# Changing a minibinder's interface with a DUF1993 protein

The target is a DUF1993 domain-containing protein from Gammaproteobacteria.

Target sequence: MSVSLYDASVGHFLQSLSAVSGYLDKGRSHCEENSIDLNEIVETRLYPDMLPFRFQIIQVASHSLSAVKGALSGEYMPGPASEDLDYKALQDLVAEAHSGLQKVTREAVNGVEGNEVRTPWWTFTAEGFLMSFSLPSFYFHVTTAYDILRHKGVPVGKMDYLGKVDIKT

Starting binder sequence: MKKIEELIDELFENSKNFEEAYNAIVKISKESGDLKEIYKVLKKKLKEKGHNPKVKEAVQYILEEYFWPFDH

Here is the predicted structure of the unmutated complex.
Amino acid sequence: MSVSLYDASVGHFLQSLSAVSGYLDKGRSHCEENSIDLNEIVETRLYPDMLPFRFQIIQVASHSLSAVKGALSGEYMPGPASEDLDYKALQDLVAEAHSGLQKVTREAVNGVEGNEVRTPWWTFTAEGFLMSFSLPSFYFHVTTAYDILRHKGVPVGKMDYLGKVDIKT
Amino acid sequence: MKKIEELIDELFENSKNFEEAYNAIVKISKESGDLKEIYKVLKKKLKEKGHNPKVKEAVQYILEEYFWPFDH
């Protein structure tokens, strides 16, 4: 039995969204323990021409839940990022993305192979959209957000990024 | 018929926030289809001073997320 499109996409999104929720919790705890204003974290950029932490987490949800919804519908219309999300709202967004993906069925996702996904700028096959664009973009933003927290002194490590690894024991 | 540069000038002049700028870029992209020219003009405008920071943020966002083939 080969790995299905669902396993390769939604399976990975679910694992990583859980990991992101965890490292966001560590970020909040660190800031509370050290009297750090969470709004500083929300607006932190790794470099001046990179988007801040807020947008990185928004894109984690966009390239996971919204991407899967786009593959199911045939149209991915990324909405404007919410400029006013605070740290708690970012935590809620990730939790909502995870919860939303838990409702997506294996049959629905596996059934989209060969369909088109249209965006304002590009058209993809559904499998190309999920595997070549959404999944790599998702990990880019997960990693960037992790690195911002790490750079700011939050005690996160590789296991906080990986989450629950499927080890055969 | 307006040129891409004129449409983008209007976007920077008229947009009050991230959402308005974002939606304007989407509209220009759908109507024009010349994504390479849109990229060139947006990158040029990003280097200018005095623009609304929220509009520049929307431009940065779209260029990074969706115009990556032209990022050079």
């Amino acid at each position: 039995m080969s790995v299905s499109l669902y396993d390769a996409s939604v399976g990975h999104f679910l694992q990583s969204l859980s990991a992101v929720s965890g490292y966001l919790d560590k970020g909040r705890s660190h800031c509370e323990e050290n009297s750090i204003d969470l709004n500083e974290i929300v607006e932190t950029r790794l470099y001046p021409d990179m988007l801040p932490f807020r947008f990185q987490i928004i894109q984690v949800a966009s390239h996971s839940l919204s991407a899967v919804k786009g593959a199911l519908s045939g149209e991915y219309m990324p909405g404007p990022a919410s400029e006013d999300l605070d740290y708690k709202a970012l935590q809620d967004l990730v939790a909502e993305a995870h919860s939303g993906l838990q409702k997506v069925t294996r049959e629905a996702v596996n059934g989209v192979e060969g369909n088109e996904v249209r965006t304002p700028w590009w058209t993809f096959t559904a499998e190309g959209f999920l595997m070549s664009f959404s999944l790599p973009s998702f990990y880019f933003h997960v990693t960037t957000a992790y690195d911002i927290l790490r750079h700011k002194g939050v005690p996160v490590g590789k296991m906080d990024y990986l989450g629950k690894v499927d080890i055969k024991t | 018929m307006k040129k891409i540069e004129e449409l983008i000038d209007e976007l920077f002049e008229n947009s009050k926030n991230f959402e308005e700028a974002y939606n304007a870029i989407v509209k220009i992209s759908k109507e024009s289809g010349d994504l390479k020219e849109i990229y060139k003009v947006l990158k040029k405008k990003l280097k200018e001073k005095g623009h609304n920071p929220k509009v520049k943020e929307a431009v940065q966002y779209i260029l990074e997320e969706y115009f990556w083939p032209f990022d050079h």

All structures and effects on binding described here are computed predictions, and none has been checked by measurement.

## 1. Glu65→Ala + Phe70→Tyr

Changing the starting binder by Glu65→Ala + Phe70→Tyr is predicted to weaken binding. Glu65, in binder helix 4, hydrogen-bonds to the target's Gln59, His63 and His141, which alanine's methyl side chain cannot do. Phe70 rests against target Trp122, whereas tyrosine finds no lasting partner. The binder's Val26 and Ser29 also lose their hold on the target loop carrying Trp121. Either change could be responsible, and the starting binder remains the working design.

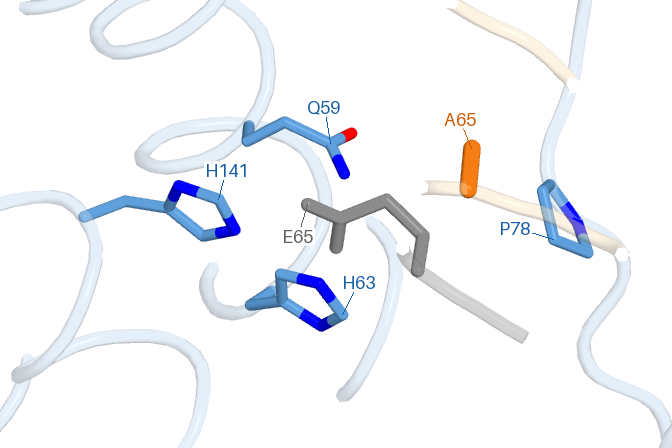
Glu65→Ala near target Gln59, His63, Pro78 and His141, with the old side chain in gray, the new one in orange and target residues in blue. Each close-up shows one of several predicted models, with close polar atoms joined by dashes; the text follows the consensus of the predictions, so the two can differ.

## 2. Tyr66→Trp

Tyr66→Trp, in helix 4, is predicted to strengthen binding. The tyrosine lies among target Tyr76, Pro78, Trp121 and Phe133 and hydrogen-bonds to Tyr76. Tryptophan gives up that bond but keeps those neighbors, along with a backbone hydrogen bond to target Trp122, and adds packing against Thr119 and Trp122. In this largely aromatic site, a broader ring seems to be worth more than a hydroxyl. This variant becomes the working design.

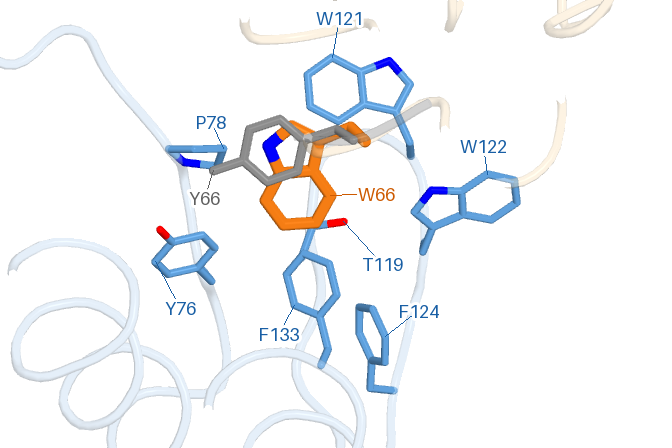
Tyr66→Trp among target residues including Tyr76, Pro78, Thr119, Trp121, Trp122 and Phe133.

## 3. Glu57→Arg + Glu65→Arg

Together, Glu57→Arg + Glu65→Arg are expected to hurt binding severely. In the working design, Glu57 forms a salt bridge with target Arg54, and Glu65 hydrogen-bonds to target His63 and His141. The variant reverses both charges on helix 4 and cannot be placed reliably on the target. Repulsion and crowding are plausible causes, though this pair cannot show what each change costs. Both glutamates stay.

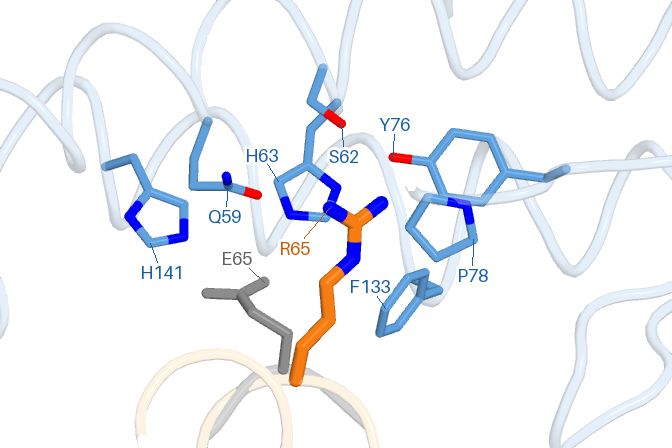
Glu65→Arg near target Gln59, His63 and His141, with the variant laid onto the earlier design's pose.

## 4. Glu57→Lys + Phe67→Tyr

The helix 4 pair Glu57→Lys + Phe67→Tyr is predicted to impair binding. Lysine loses the salt bridge to target Arg54 and, although it hydrogen-bonds to the backbone of target Asp49, sits near the like charge of Arg45. Tyr67 keeps phenylalanine's contact with target Trp121 and adds a hydrogen bond to it. The whole binder shifts, and its Tyr22 loses a hydrogen bond to the backbone of target Pro78. The charge reversal is a reasonable suspect, but it is not isolated here. Neither change is kept.

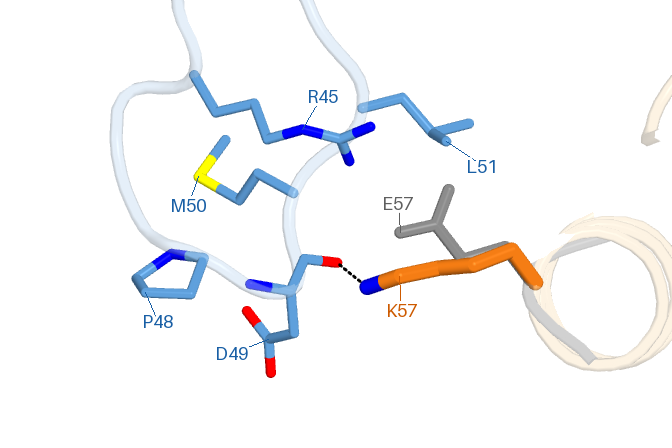
Glu57→Lys near target Arg45, Asp49 and Leu51, with the old binder laid onto the new pose.

## 5. Glu65→Arg

On its own, Glu65→Arg is predicted to weaken binding greatly. Where glutamate hydrogen-bonds to target His63 and His141, the arginine variant yields no trustworthy bound structure. Its long, positive side chain, a hydrogen-bond donor, probably suits these histidines poorly. This change is enough to produce a large loss like that of variant 3, though that does not show Arg57 to be harmless. The working design retains Glu65.

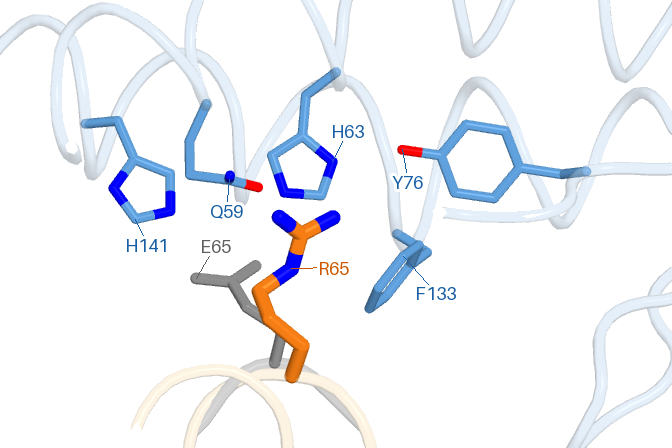
Glu65→Arg beside target Gln59, His63, Tyr76, Phe133 and His141, with the variant superimposed on the earlier design's pose.

## 6. Ile25→His

In helix 2, Ile25→His is expected to hurt binding. Isoleucine has no consistent contact with the target, while histidine lies against target Trp121 and hydrogen-bonds to it. The binder gains some other contacts, but its Ile62 loses touch with that same tryptophan, and its Gln60 with target Leu51. The new interactions may come at the expense of better ones, and the change is dropped.

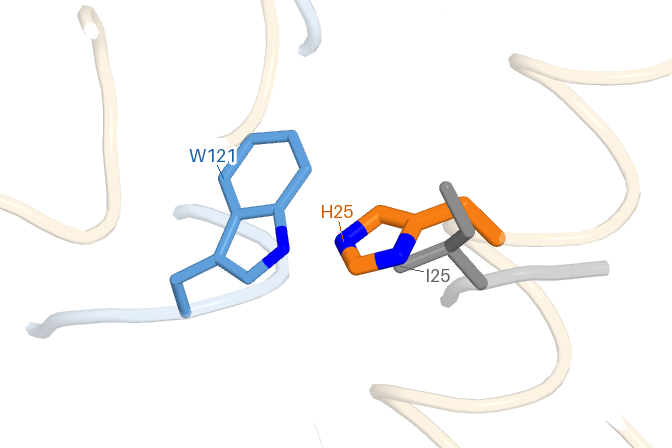
Ile25→His next to target Trp121.

## 7. Tyr61→Phe

Tyr61→Phe is predicted to leave binding about the same. The helix 4 tyrosine sits against target Phe55, Gln59 and Pro78. Phenylalanine stays with Phe55 and Gln59 and trades Pro78 for Leu51. Since these side chains differ only by a hydroxyl, the ring appears to do most of the work. With no clear gain, Tyr61 stays.

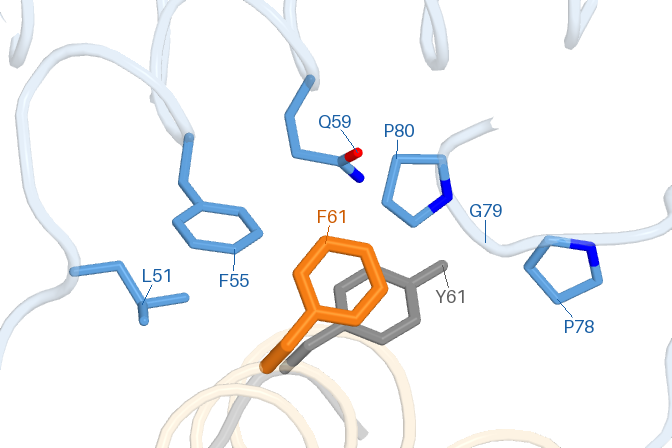
Tyr61→Phe with nearby target residues including Leu51, Phe55, Gln59 and Pro78.

## 8. Glu57→Trp

The single change Glu57→Trp is predicted to impair binding. Tryptophan spreads over target Pro52, Arg54, Phe55 and Glu83 and hydrogen-bonds to the backbone of Ala81. However, the salt bridge to Arg54 disappears, as does the bond from binder Tyr22 to target Pro78. Matching the target's charge seems to matter more here than covering extra surface, and the working design is unchanged.

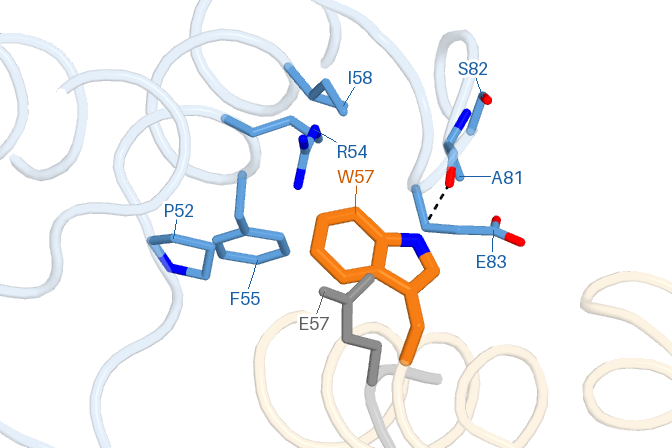
Glu57→Trp amid target residues including Pro52, Arg54, Phe55, Ala81 and Glu83.

## 9. Pro69→Val

Near the end of helix 4, Pro69→Val is expected neither to help nor to hurt. Proline and valine both touch target Trp122, suggesting that either small nonpolar side chain will serve. Binder Phe18 and Glu19 lose contact with target Pro80, and binder Phe70 with target Trp122, at no evident net cost. The change is not carried forward.

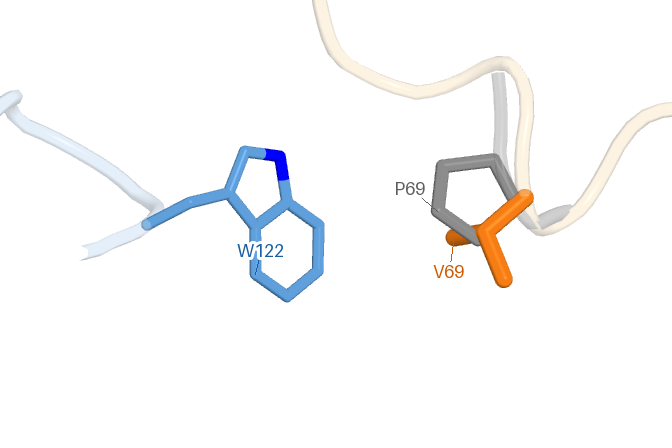
Pro69→Val beside target Trp122.

## 10. Ile62→Val + Glu65→Asp

With Ile62→Val + Glu65→Asp, predicted binding is essentially unchanged. Each change trims a carbon from a helix 4 side chain while preserving its chemistry. Valine still reaches target Trp121, and aspartate keeps the hydrogen bond to target His63 but not the one to His141. Modest shortening appears tolerable, although opposing effects could cancel. The working design keeps Ile62 and Glu65.

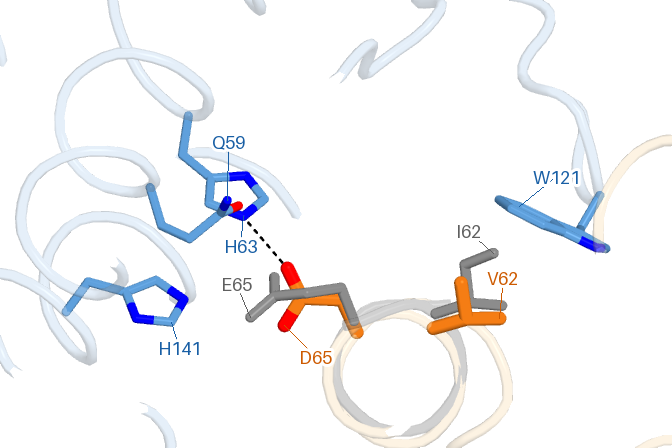
Ile62→Val + Glu65→Asp with target Gln59, His63, Trp121 and His141.

## 11. Ser29→Tyr

Ser29→Tyr is predicted to weaken binding. From helix 2, the small serine hydrogen-bonds to target Trp121. Tyrosine replaces that bond with packing, and binder Phe70 loses contact with the neighboring target Trp122. Both side chains carry a hydroxyl, but tyrosine holds it much farther from the backbone, probably too far to make the same bond. Serine is retained.

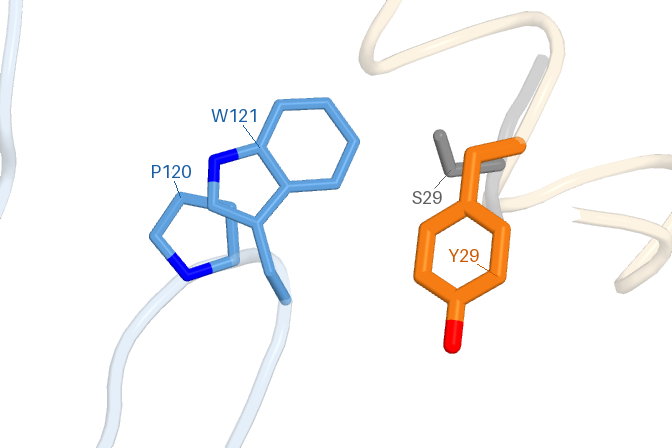
Ser29→Tyr near target Pro120 and Trp121.

## 12. Leu35→Phe + Phe70→Trp

Combining Leu35→Phe + Phe70→Trp is expected to hurt binding. Leu35, in helix 3, touches target Trp121 and Trp122, whereas phenylalanine meets only Trp121. Trp70 contacts target Trp122, as Phe70 does, without gaining a partner. Other contacts rearrange, with binder Tyr22 leaving target Trp121 and binder Tyr61 leaving target Phe55. Extra bulk may disturb the fit around the target's tryptophans, but neither change can be singled out. Both are discarded.

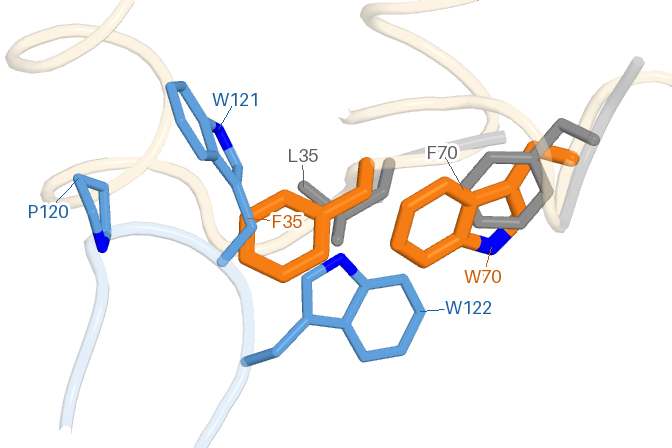
Leu35→Phe + Phe70→Trp around target Pro120, Trp121 and Trp122.

## 13. Glu65→Gln

Glu65→Gln is predicted to make little difference to binding. Glutamine has glutamate's reach without its charge, and it preserves the hydrogen bonds to target His63 and His141. Read alongside the alanine, arginine and aspartate variants, this suggests that the site favors a modestly sized hydrogen-bond acceptor, charged or not. Glu65 remains in the working design.

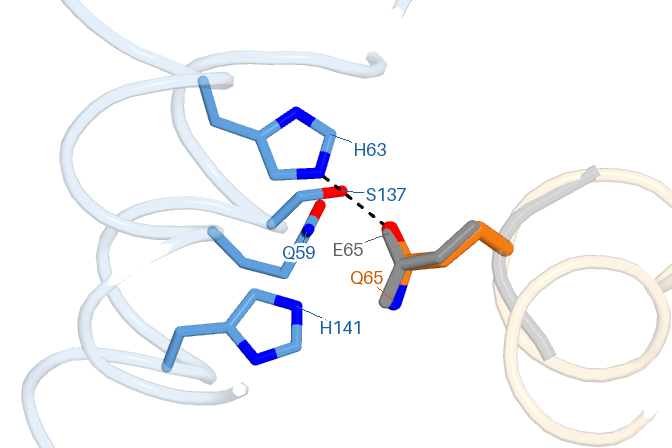
Glu65→Gln with target Gln59, His63, Ser137 and His141.

## 14. Tyr22→Leu + Gln60→Ile

The pair Tyr22→Leu + Gln60→Ile is predicted to improve binding. In helix 2, Leu22 stays against target Pro78 but gives up tyrosine's hydrogen bond to that residue's backbone and its contact with target Trp121. In helix 4, Ile60 takes over glutamine's contact with target Leu51, while binder Tyr61 loses target Phe55.

These contacts alone do not explain the gain. Nonpolar isoleucine may be a better partner for leucine than glutamine is, but neither change is tested separately. Both join Trp66 in the working design.

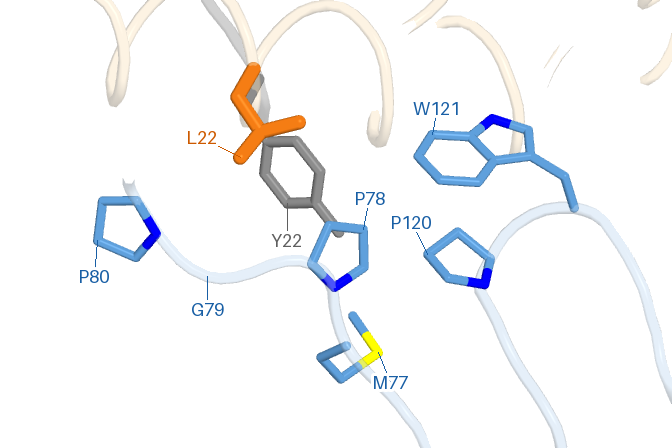
Tyr22→Leu near target residues including Pro78, Gly79, Pro80 and Trp121.

## 15. Leu35→Ile + Glu57→Lys

Leu35→Ile + Glu57→Lys is predicted to impair binding sharply. In the current working design, Glu57 forms salt bridges with target Arg45 and Arg54, and Leu35 lies against target Trp121 and Trp122. The variant's placement is too uncertain to assign new contacts. A lysine facing those arginines would probably be repelled, though isoleucine's different branching may contribute. Neither change is adopted.

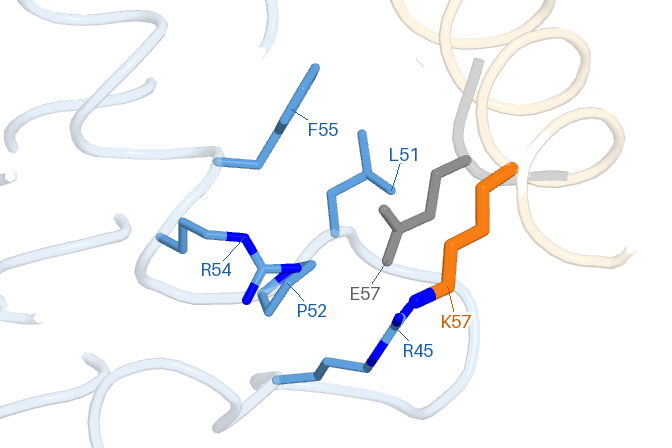
Glu57→Lys with target Arg45, Leu51, Pro52, Arg54 and Phe55.

## 16. Phe18→Tyr + Tyr61→Arg

Introducing Phe18→Tyr + Tyr61→Arg is expected to hurt binding badly. Phe18, in helix 2, nestles among target Phe55, Pro80, Ala81 and Glu83, while Tyr61 meets target Gln59 and Pro78. No dependable binding arrangement emerges for the variant. Adding a hydroxyl to one ring and replacing the other with a charged chain may make these positions costlier to bury, but their effects cannot be separated. The working design stands.

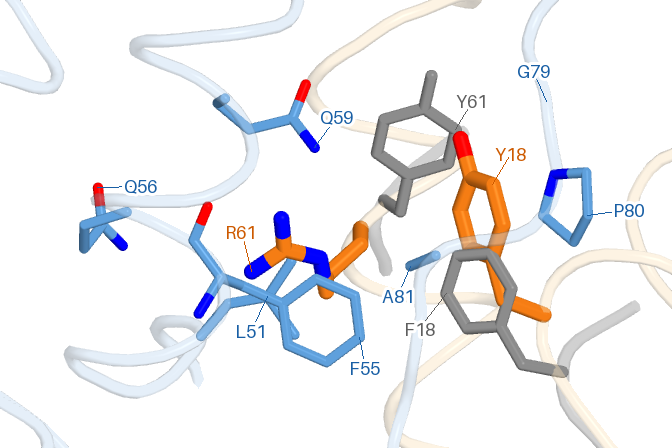
Phe18→Tyr + Tyr61→Arg near target Phe55, Gln59, Pro80 and Ala81, with the variant laid onto the earlier design's pose.

## 17. Val26→Leu + Glu57→Leu

Val26→Leu + Glu57→Leu is predicted to weaken binding by a wide margin. Val26, in helix 2, fits against target Pro120 and Trp121, where a longer leucine might be crowded. Leu57 is uncharged and cannot replace glutamate's salt bridges to target Arg45 and Arg54. Both explanations are tentative, because the variant settles into no convincing position on the target. It is set aside.

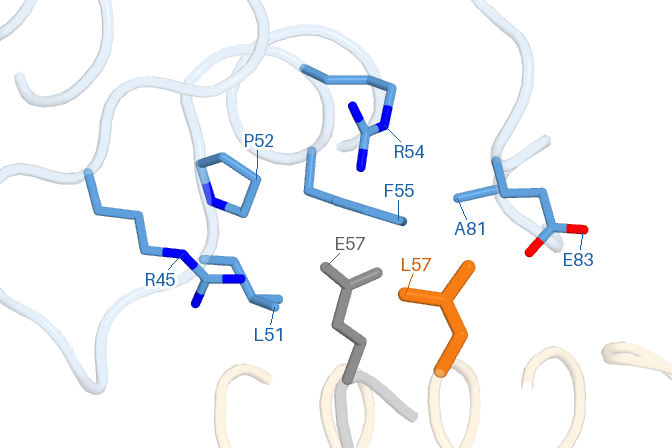
Glu57→Leu among target residues including Arg45, Leu51, Arg54 and Phe55.

## 18. Phe18→Leu + Phe67→Trp

Made together, Phe18→Leu + Phe67→Trp are predicted to impair binding greatly. Leu18 keeps contact with target Phe55 and Glu83 but no longer reaches Pro80 or Ala81. Trp67 touches target Trp121, as phenylalanine does. Elsewhere, binder Leu22 separates from target Pro78, and binder Leu35 from target Trp122. Too little side chain at position 18, too much at 67, or both may loosen the fit. Neither change is kept.

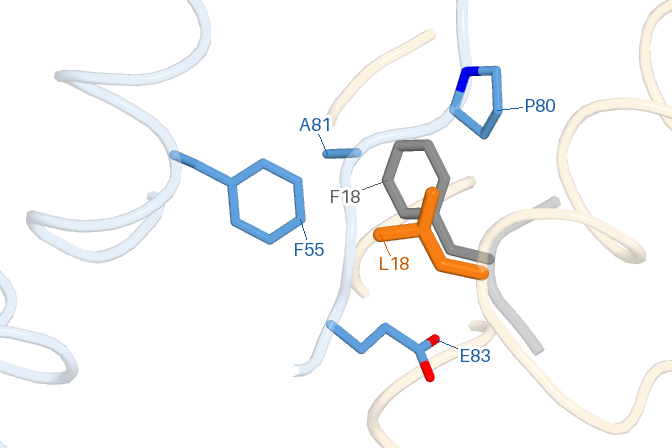
Phe18→Leu with target Phe55, Pro80, Ala81 and Glu83.

## The final design and what the target favors

The best design overall is variant 14, which carries Tyr22→Leu + Gln60→Ile + Tyr66→Trp. It is predicted to bind far more strongly than the starting binder, and its interface is modelled with confidence.

Final binder sequence: MKKIEELIDELFENSKNFEEALNAIVKISKESGDLKEIYKVLKKKLKEKGHNPKVKEAVIYILEEWFWPFDH

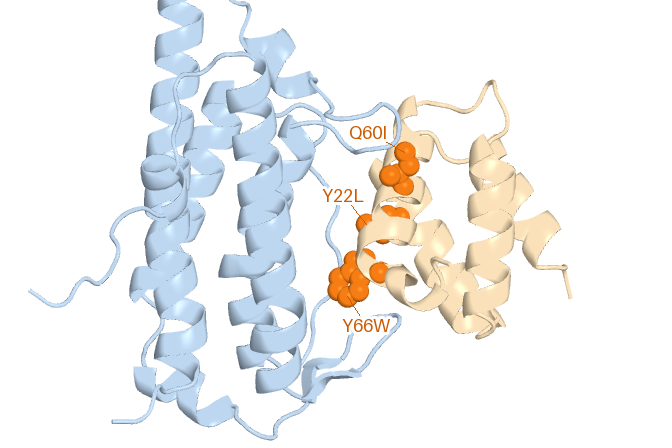
The whole final complex, with the target in pale blue, the binder in pale orange and the side chains that differ from the start as orange spheres.

The predictions favor a largely nonpolar binder face with a few well-placed polar groups. Tryptophan at binder position 66 fills the site lined by target Tyr76, Pro78, Trp121 and Phe133, and it is the only change predicted to help when made alone. Leu22 and Ile60, against target Pro78 and Leu51, are favored as a pair. Position 61 accepts tyrosine or phenylalanine. Phe18 seems worth keeping beside target Phe55 and Pro80, although it is only ever changed alongside another residue.

Among the binder's polar positions, the predictions favor a negative charge at 57, facing target Arg45 and Arg54. At 65 they favor a hydrogen-bond acceptor such as glutamate or glutamine for target His63 and His141, and at 29 a small serine that bonds to target Trp121.

They argue against arginine at binder position 65, positive or nonpolar replacements at 57, and bulkier side chains at 25 and 29. Enlarging binder residues 26, 35, 67 or 70 around the target's tryptophans also looks unpromising, though that evidence comes only from paired changes. Extra contacts are not expected to help when they displace a well-matched salt bridge or existing packing.